# Designing a nanobody against the antitoxin HipB

A surface made mostly of polar side chains is an awkward thing to bind, because every amide or charged group that a binder covers has to give up its water. HipB, a type II toxin-antitoxin system antitoxin from Gammaproteobacteria, posed this problem with its short helices rich in glutamine, asparagine and charged residues.

The target: MIYSPKQLANQLLLIRTKNNWTQQDIAAKAGVKQATISNFENDPERCQLQTVFKIMQALQVHMQVSDTALNTMSDEDSW

The starting nanobody: QVQLQESGGGLVQPGGSLRLSCAASGSISGLQAMGWYRQPPGKQREWVATILRSGSILYADSVKGRFAISRDNAKNTVYLQMNDLKPEDTAVYYCNAYEGDSQSWGQGTQVTVSS

Predicted complex (target, then binder):
């Protein structure tokens, strides 16, 4: 579960390194400069949201938004 | 300018365990991640596990639950604990380190799982 820009950046860095992709590879796919990728990985809290989405698309990942107030296991029929 | 030295490889029976070590030296203060890759005989190198400077970890599906990556910050060493080894885990295991666009690789350590 991701709760912060730093947690998101860490997860995206894992995906980039797992795939042996360079910052330059991702920058080219995202249409941004390599420095933008570097700045995101080092200081994600200052990155514009539009840029974060470009990076996510270049890394072939998607954002899902869910209600974190999920009830605990009420799928059993009482009646 | 990061130097990586793997150790701990060897011959082991199926179901056995090995612990690999990767000691990092040189200009290591800026490393973002360290990890392990492996190259099975006659196949392409494949990713195994990564640990970030932050402590976040990811594993390949084929080793999840059997392998554990960890780091000793005092020794600048990353470990790969390999349990329940199978013949398909036979490979040269390489340590890797990332800083920005720079990558460093070790020379590799052979792991052979054979009955």
């Amino acid at each position: 579960m991701i709760y912060s820009p730093k947690q998101l950046a860490n997860q995206l860095l894992l995906i980039r390194t797992k795939n042996n992709w360079t910052q330059q590879d991702i920058a080219a796919k995202a249409g941004v400069k390599q420095a933008t990728i570097s700045n995101f990985e080092n200081d994600p809290e200052r990155c514009q949201l539009q840029t974060v989405f470009k990076i996510m698309q270049a890394l072939q990942v998607h954002m899902q938004v869910s209600d974190t107030a999920l009830n605990t296991m009420s799928d059993e029929d009482s009646w | 300018q990061v130097q990586l030295q793997e150790s701990g490889g060897g011959l082991v029976q199926p179901g056995g365990s090995l612990r690999l070590s990767c000691a990092a030296s040189g200009s290591i203060s800026g490393l973002q991640a360290m990890g392990w890759y492996r190259q099975p005989p006659g196949k392409q190198r494949e990713w195994v596990a990564t640990i970030l400077r932050s402590g976040s970890i990811l594993y390949a599906d084929s080793v999840k639950g059997r392998f554990a990556i960890s780091r000793d910050n005092a020794k600048n060493t990353v470990y790969l604990q390999m349990n329940d080894l199978k013949p398909e885990d036979t490979a040269v295991y390489y340590c890797n380190a990332y800083e920005g666009d720079s990558q460093s690789w070790g020379q590799g350590t052979q792991v052979t799982v054979s009955s």

Residues are numbered sequentially along each chain, without an antibody numbering scheme. All structures and binding outcomes here were computed, and none was measured in an assay. Each trial made one substitution in the best design so far and was compared with that design. At the outset, the nanobody could not be placed on HipB with any confidence.

## The CDR2 and CDR3 loops

I57P, in the binder's CDR2, was expected to weaken binding. Neither version had a reliable pose, so there were no contacts to explain the result. Proline restricts the backbone and removes an amide hydrogen, which may have suited this stretch poorly.

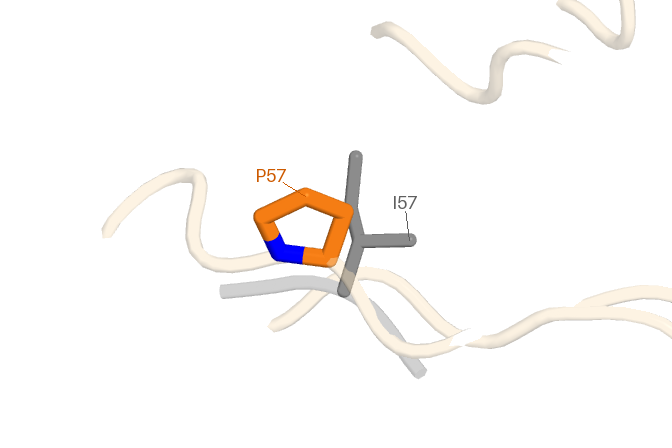
I57P, with the old side chain in gray and the new in orange; target residues, blue in the close-ups, are too distant to appear here. Only one of the repeated predictions is pictured each time, with dashes for its possible hydrogen bonds; the description keeps to bonds found in a majority of the models.

With D101G applied to CDR3, predicted binding went down. Glycine removed a carboxylate and would have made the loop more flexible, but the binding mode was still uncertain, so the loss could not be traced to any target residue.

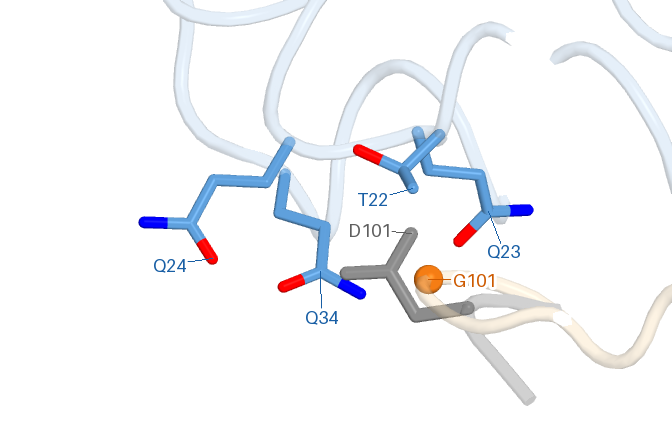
D101G, shown with target residues T22, Q23, Q24 and Q34.

L52M rendered the binder less potent in the prediction. It exchanged a branched hydrophobic side chain in CDR2 for a longer, more flexible one, and the complex remained unresolved.

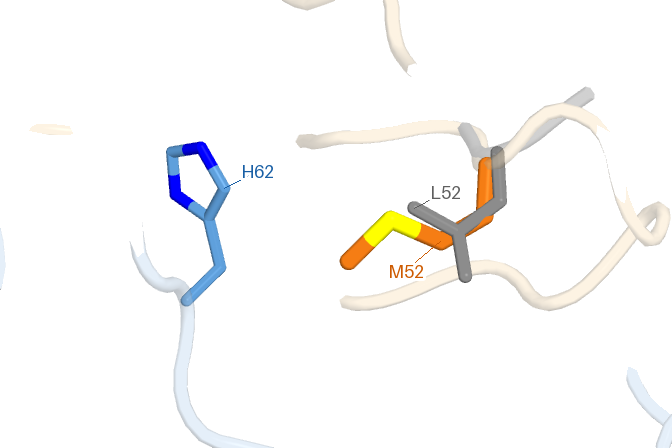
L52M near the target's H62, with the old binder laid onto the new pose.

T50D, also in CDR2, was expected to weaken binding. It put a charge in place of a small neutral side chain, again without a trustworthy pose to interpret. The starting sequence remained the best design so far.

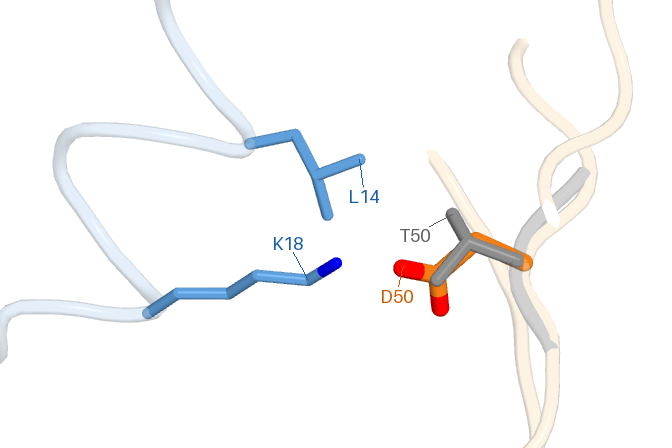
T50D near the target's L14 and K18, with the old binder laid onto the new pose.

With L52I applied, predicted binding went up by a large margin, and the substitution was kept. A confident pose appeared, in which the binder's I52 rested against N10, L13 and L14 on one face of a target helix. Leucine, methionine and isoleucine are all hydrophobic, so shape was probably what mattered. Isoleucine branches right next to the backbone, which may have fitted this shallow patch better.

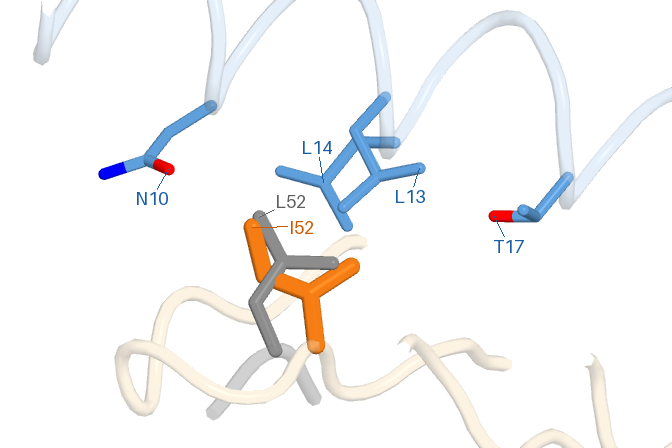
L52I, shown with target residues N10, L13, L14 and T17.

D101R rendered the binder less potent in the model. The binder's D101 had hydrogen bonded to the backbone of the target's Q23 and Q24 and packed against Q24 and Q34. Arginine touched only Q34, with which it formed a hydrogen bond, and the framework residue Y37 lost its bond to the target's N20. Q23 and Q24 begin a helix, where exposed backbone NH groups generally welcome a short hydrogen bond acceptor. Arginine, a long donor, could hardly fill that role.

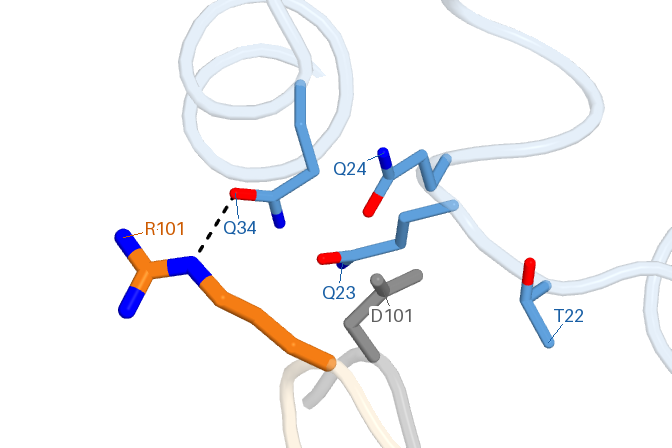
D101R, shown with target residues T22, Q23, Q24 and Q34.

## The CDR2 edge along the target helix

L58D was expected to improve binding and was carried forward. The binder's L58 had simply leaned on the target's K18, whereas aspartate formed a salt bridge with it and also touched L14.

The interface shifted elsewhere too. The binder's Y98 gained a hydrogen bond to the backbone of T17, and D101 made closer contact with Q23, including a bond from its own backbone. On the target's N20, the Y37 hydrogen bond and the Y98 packing were lost. Pairing the lysine's charge was the likeliest source of the gain, though these shifts may have contributed.

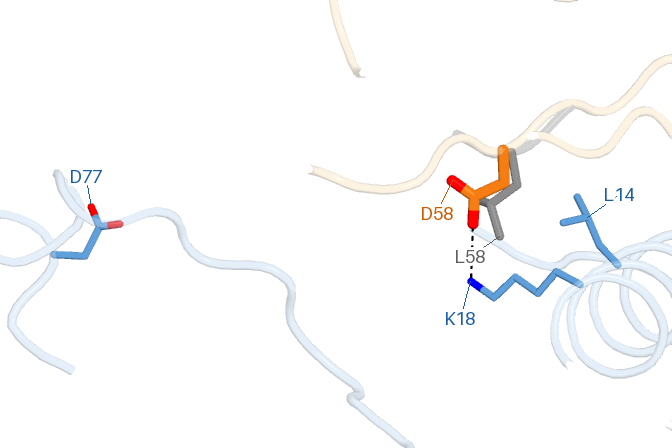
L58D, shown with target residues L14, K18 and D77.

With S54R applied to CDR2, computed binding went down. Serine had only grazed the target's N10, while arginine packed against it and hydrogen bonded to both N10 and the backbone of E41. The binder's Y37 also recovered its bond to N20. However, D101 lost the extra contacts it had just made with Q23. The long side chain may have nudged the binder away from a better CDR3 fit, and the local gains evidently did not compensate.

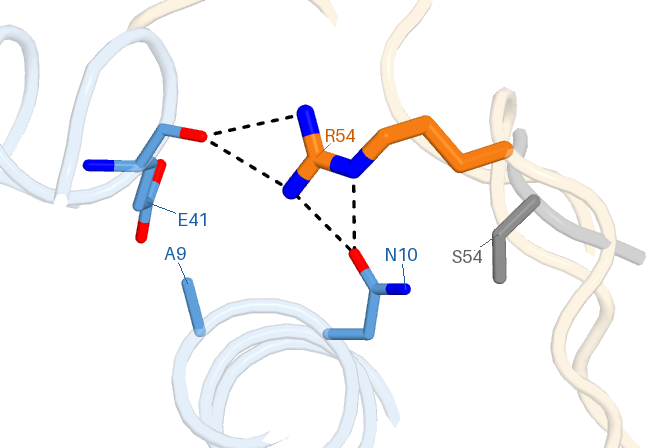
S54R, shown with target residues A9, N10 and E41.

## CDR3 and the target loop around N20

Q103K rendered the binder more potent in the prediction and joined the best design so far. The binder's glutamine had made a hydrogen bond to the target's N20. Lysine bonded to both the side chain and the backbone of N20, and lay against N20 and T22. No salt bridge was involved, so the benefit probably came from a flexible donor that could reach the loop's oxygens while its carbon chain covered some surface.

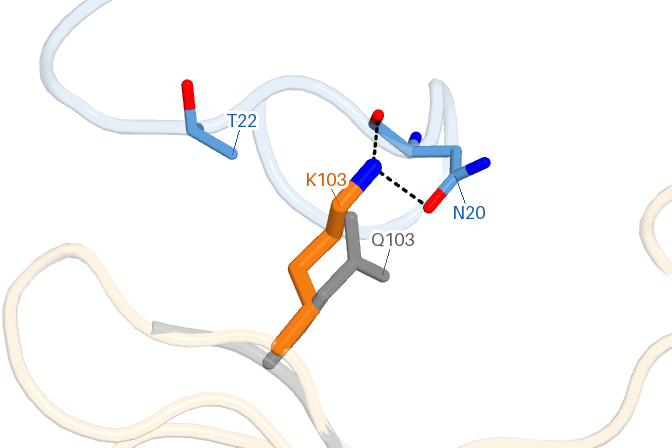
Q103K, shown with target residues N20 and T22.

Y98F was expected to improve binding, and it too was retained. The binder's tyrosine had packed against the target's T17 and hydrogen bonded to N20 and the T17 backbone. Phenylalanine gave up both bonds and packed against T17 and N20. A hydroxyl at an interface must repay the cost of leaving water, and this one may not have done so. Removing it may also have let the ring settle closer to N20.

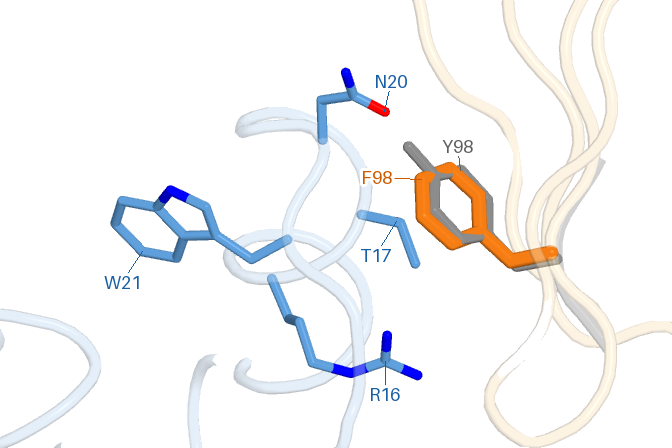
Y98F, shown with target residues R16, T17, N20 and W21.

With F98D applied at the same position, predicted binding went down. Aspartate kept the T17 contact and formed a salt bridge with the target's R16, and the binder's G100 gained a backbone-to-backbone bond with Q23. But the packing on N20 disappeared, and Q32 in CDR1 lost its contacts with the target's L13, R16 and E41. The carboxylate may have competed with Q32 for R16. Taken together, the three residues tried here suggested a preference for a nonpolar ring.

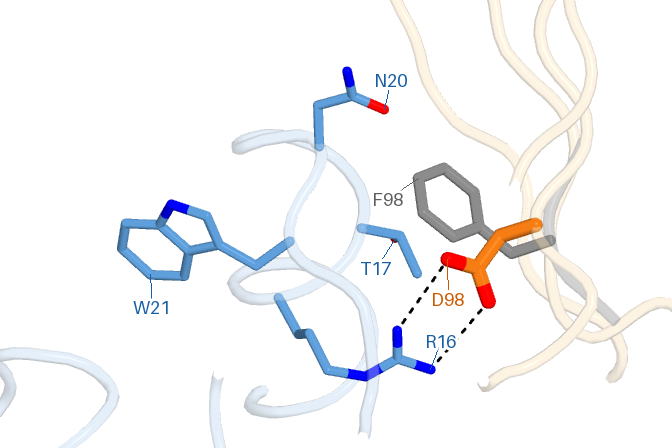
F98D, shown with target residues R16, T17, N20 and W21.

## CDR2 opposite the target's N10 to K18

D58N rendered the binder less potent in the model. Asparagine still touched the target's L14 but lost the salt bridge with K18, and a new hydrogen bond from the binder's S54 to N10 did not make up for it. Because asparagine and aspartate are nearly the same size, this was good evidence that the charge itself mattered at position 58.

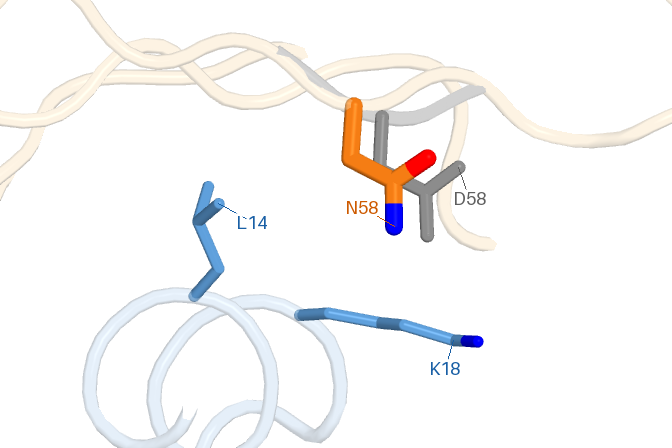
D58N, shown with target residues L14 and K18.

S56Y was expected to leave binding about as it was, and was not adopted. The binder's serine had only brushed the target's L14. Tyrosine packed against N10 and Q11, and S54 again picked up a bond to N10. Laying a ring over these polar, probably well-solvated residues seemed to return about as much as it cost.

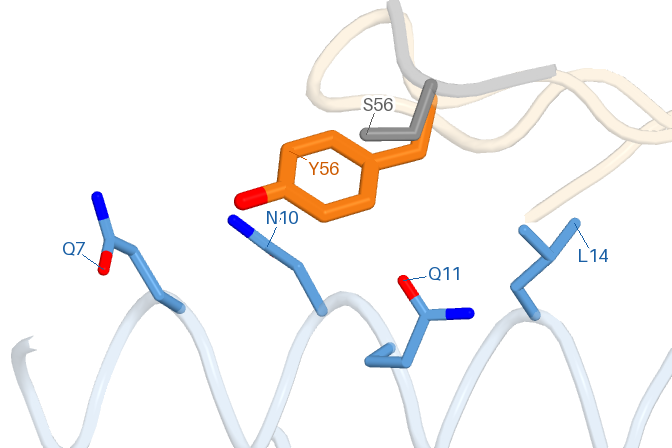
S56Y, shown with target residues Q7, N10, Q11 and L14.

With S54I applied, computed binding stayed roughly flat, so serine was kept. Isoleucine turned a glancing contact with the target's N10 into real packing, to no clear benefit. Along with S54R, this suggested that position 54 tolerated moderate bulk but that extra contact with N10 was worth little.

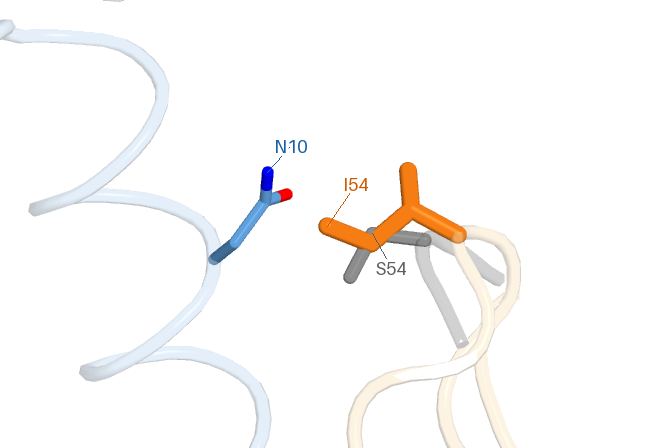
S54I, shown with the target's N10.

## CDR1 between the target's R16 and E41

Q32R rendered the binder less potent in the prediction. The binder's glutamine had packed against L13 and hydrogen bonded to both R16 and E41 of the target. Arginine kept the L13 contact, made a salt bridge with E41, and bonded to N42 and to the side chain and backbone of S38. It lost the bond to R16, however, and the binder's D58 slipped off L14.

A neutral amide can both donate and accept hydrogen bonds, so it can serve two oppositely charged neighbors. Arginine suited E41 but probably paid for bringing a positive charge near R16.

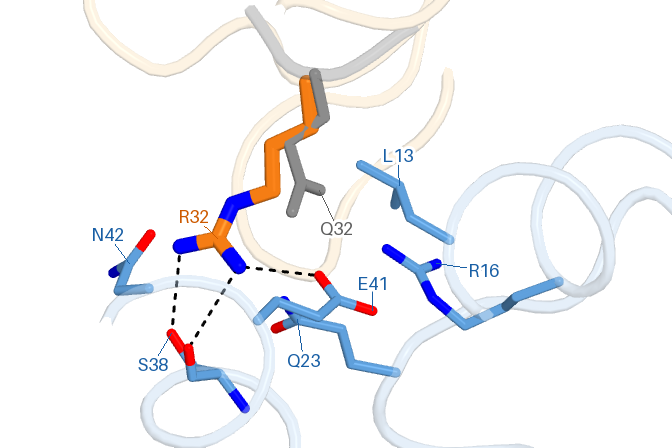
Q32R, shown with target residues L13, R16, Q23, S38, E41 and N42.

## The CDR3 tip at the target's Q23 and Q24

D101N was expected to leave binding essentially unchanged, and aspartate stayed. Asparagine preserved the hydrogen bonds to the backbone of the target's Q23 and Q24, the bond from the binder's own backbone to Q23, and the packing on Q24 and Q34. It also packed against Q23. In contrast to position 58, a well-placed oxygen appeared sufficient here, with or without a charge.

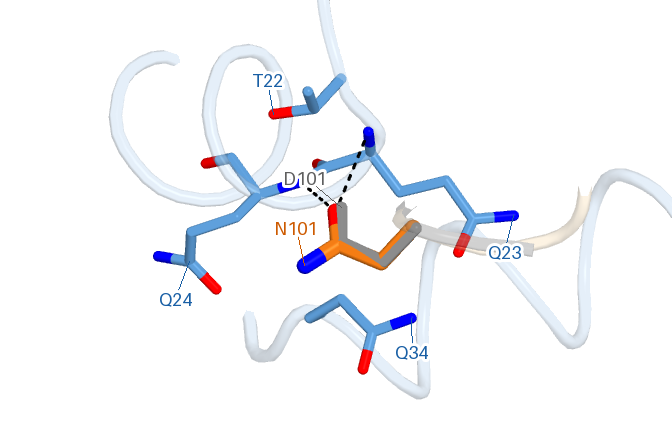
D101N, shown with target residues T22, Q23, Q24 and Q34.

With D101F applied, predicted binding went down. Phenylalanine touched only the target's Q34 and lost all the hydrogen bonds to Q23 and Q24, while the binder's R53 gained some packing on L13. As with arginine, the likely problem was a large side chain with no acceptor to offer the start of the helix.

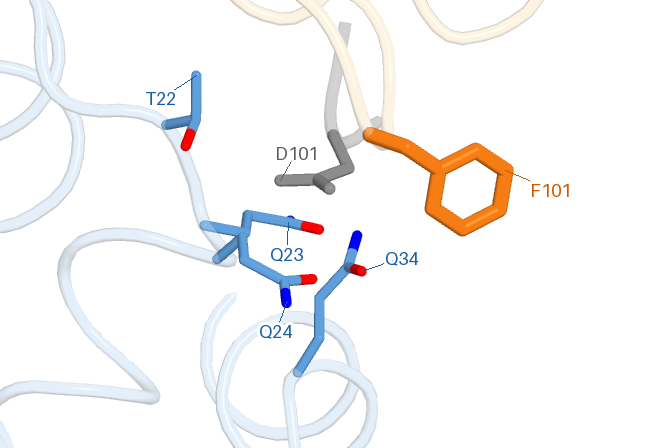
D101F, shown with target residues T22, Q23, Q24 and Q34.

G100R rendered the binder less potent in the model. Glycine and arginine both made only marginal contact with the target's R16 and Q23, so the contacts did not explain the loss. The loop may have needed glycine's backbone freedom, or the added charge may have been unwelcome near R16.

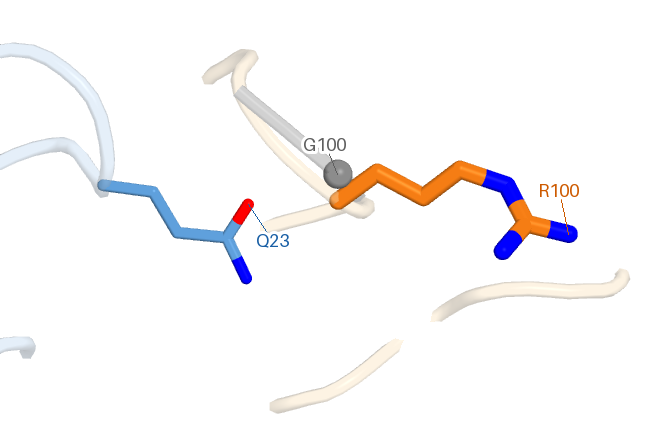
G100R, shown with the target's Q23.

## What HipB wants from a binder

The best design overall carried L52I/L58D/Y98F/Q103K. It had a confidently modelled interface and was predicted to bind far better than the starting nanobody.

Its sequence: QVQLQESGGGLVQPGGSLRLSCAASGSISGLQAMGWYRQPPGKQREWVATIIRSGSIDYADSVKGRFAISRDNAKNTVYLQMNDLKPEDTAVYYCNAFEGDSKSWGQGTQVTVSS

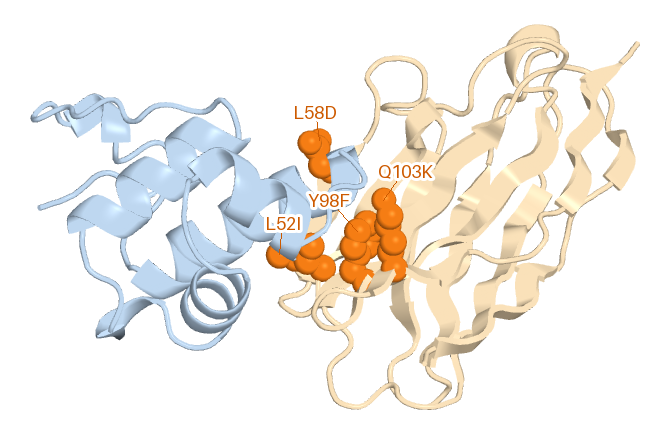
The final complex, with the target in pale blue, the binder in pale orange and the side chains that differ from the start as orange spheres.

The predictions favored two snug hydrophobic contacts: isoleucine at binder position 52 against the target's N10, L13 and L14, and phenylalanine at 98 against T17 and N20. Around them, they favored a negative charge at 58 for K18, lysine at 103 for the N20 loop, and a neutral glutamine at 32 between R16 and E41. Position 101 did best with a short acceptor, either aspartate or asparagine, for the backbone of Q23 and Q24.

Other binder residues completed the modelled interface. T50 lay against the target's L14, A33 against T17, W47 against K18 and W105 against N20. Y37 bonded to the backbone of T17, K18 and N20, and R53 to N42 and the E41 backbone. Of these, only T50 was varied, so their individual importance remained uncertain.

The predictions argued against arginine at 32, 54, 100 or 101, against an aromatic ring at 101, and against trading the ring at 98 for a salt bridge. Extra bulk from isoleucine at 54 or tyrosine at 56 bought nothing. In general, new contacts were not favored when they came at the expense of the binder's Q32 or the hydrogen bonds of D101.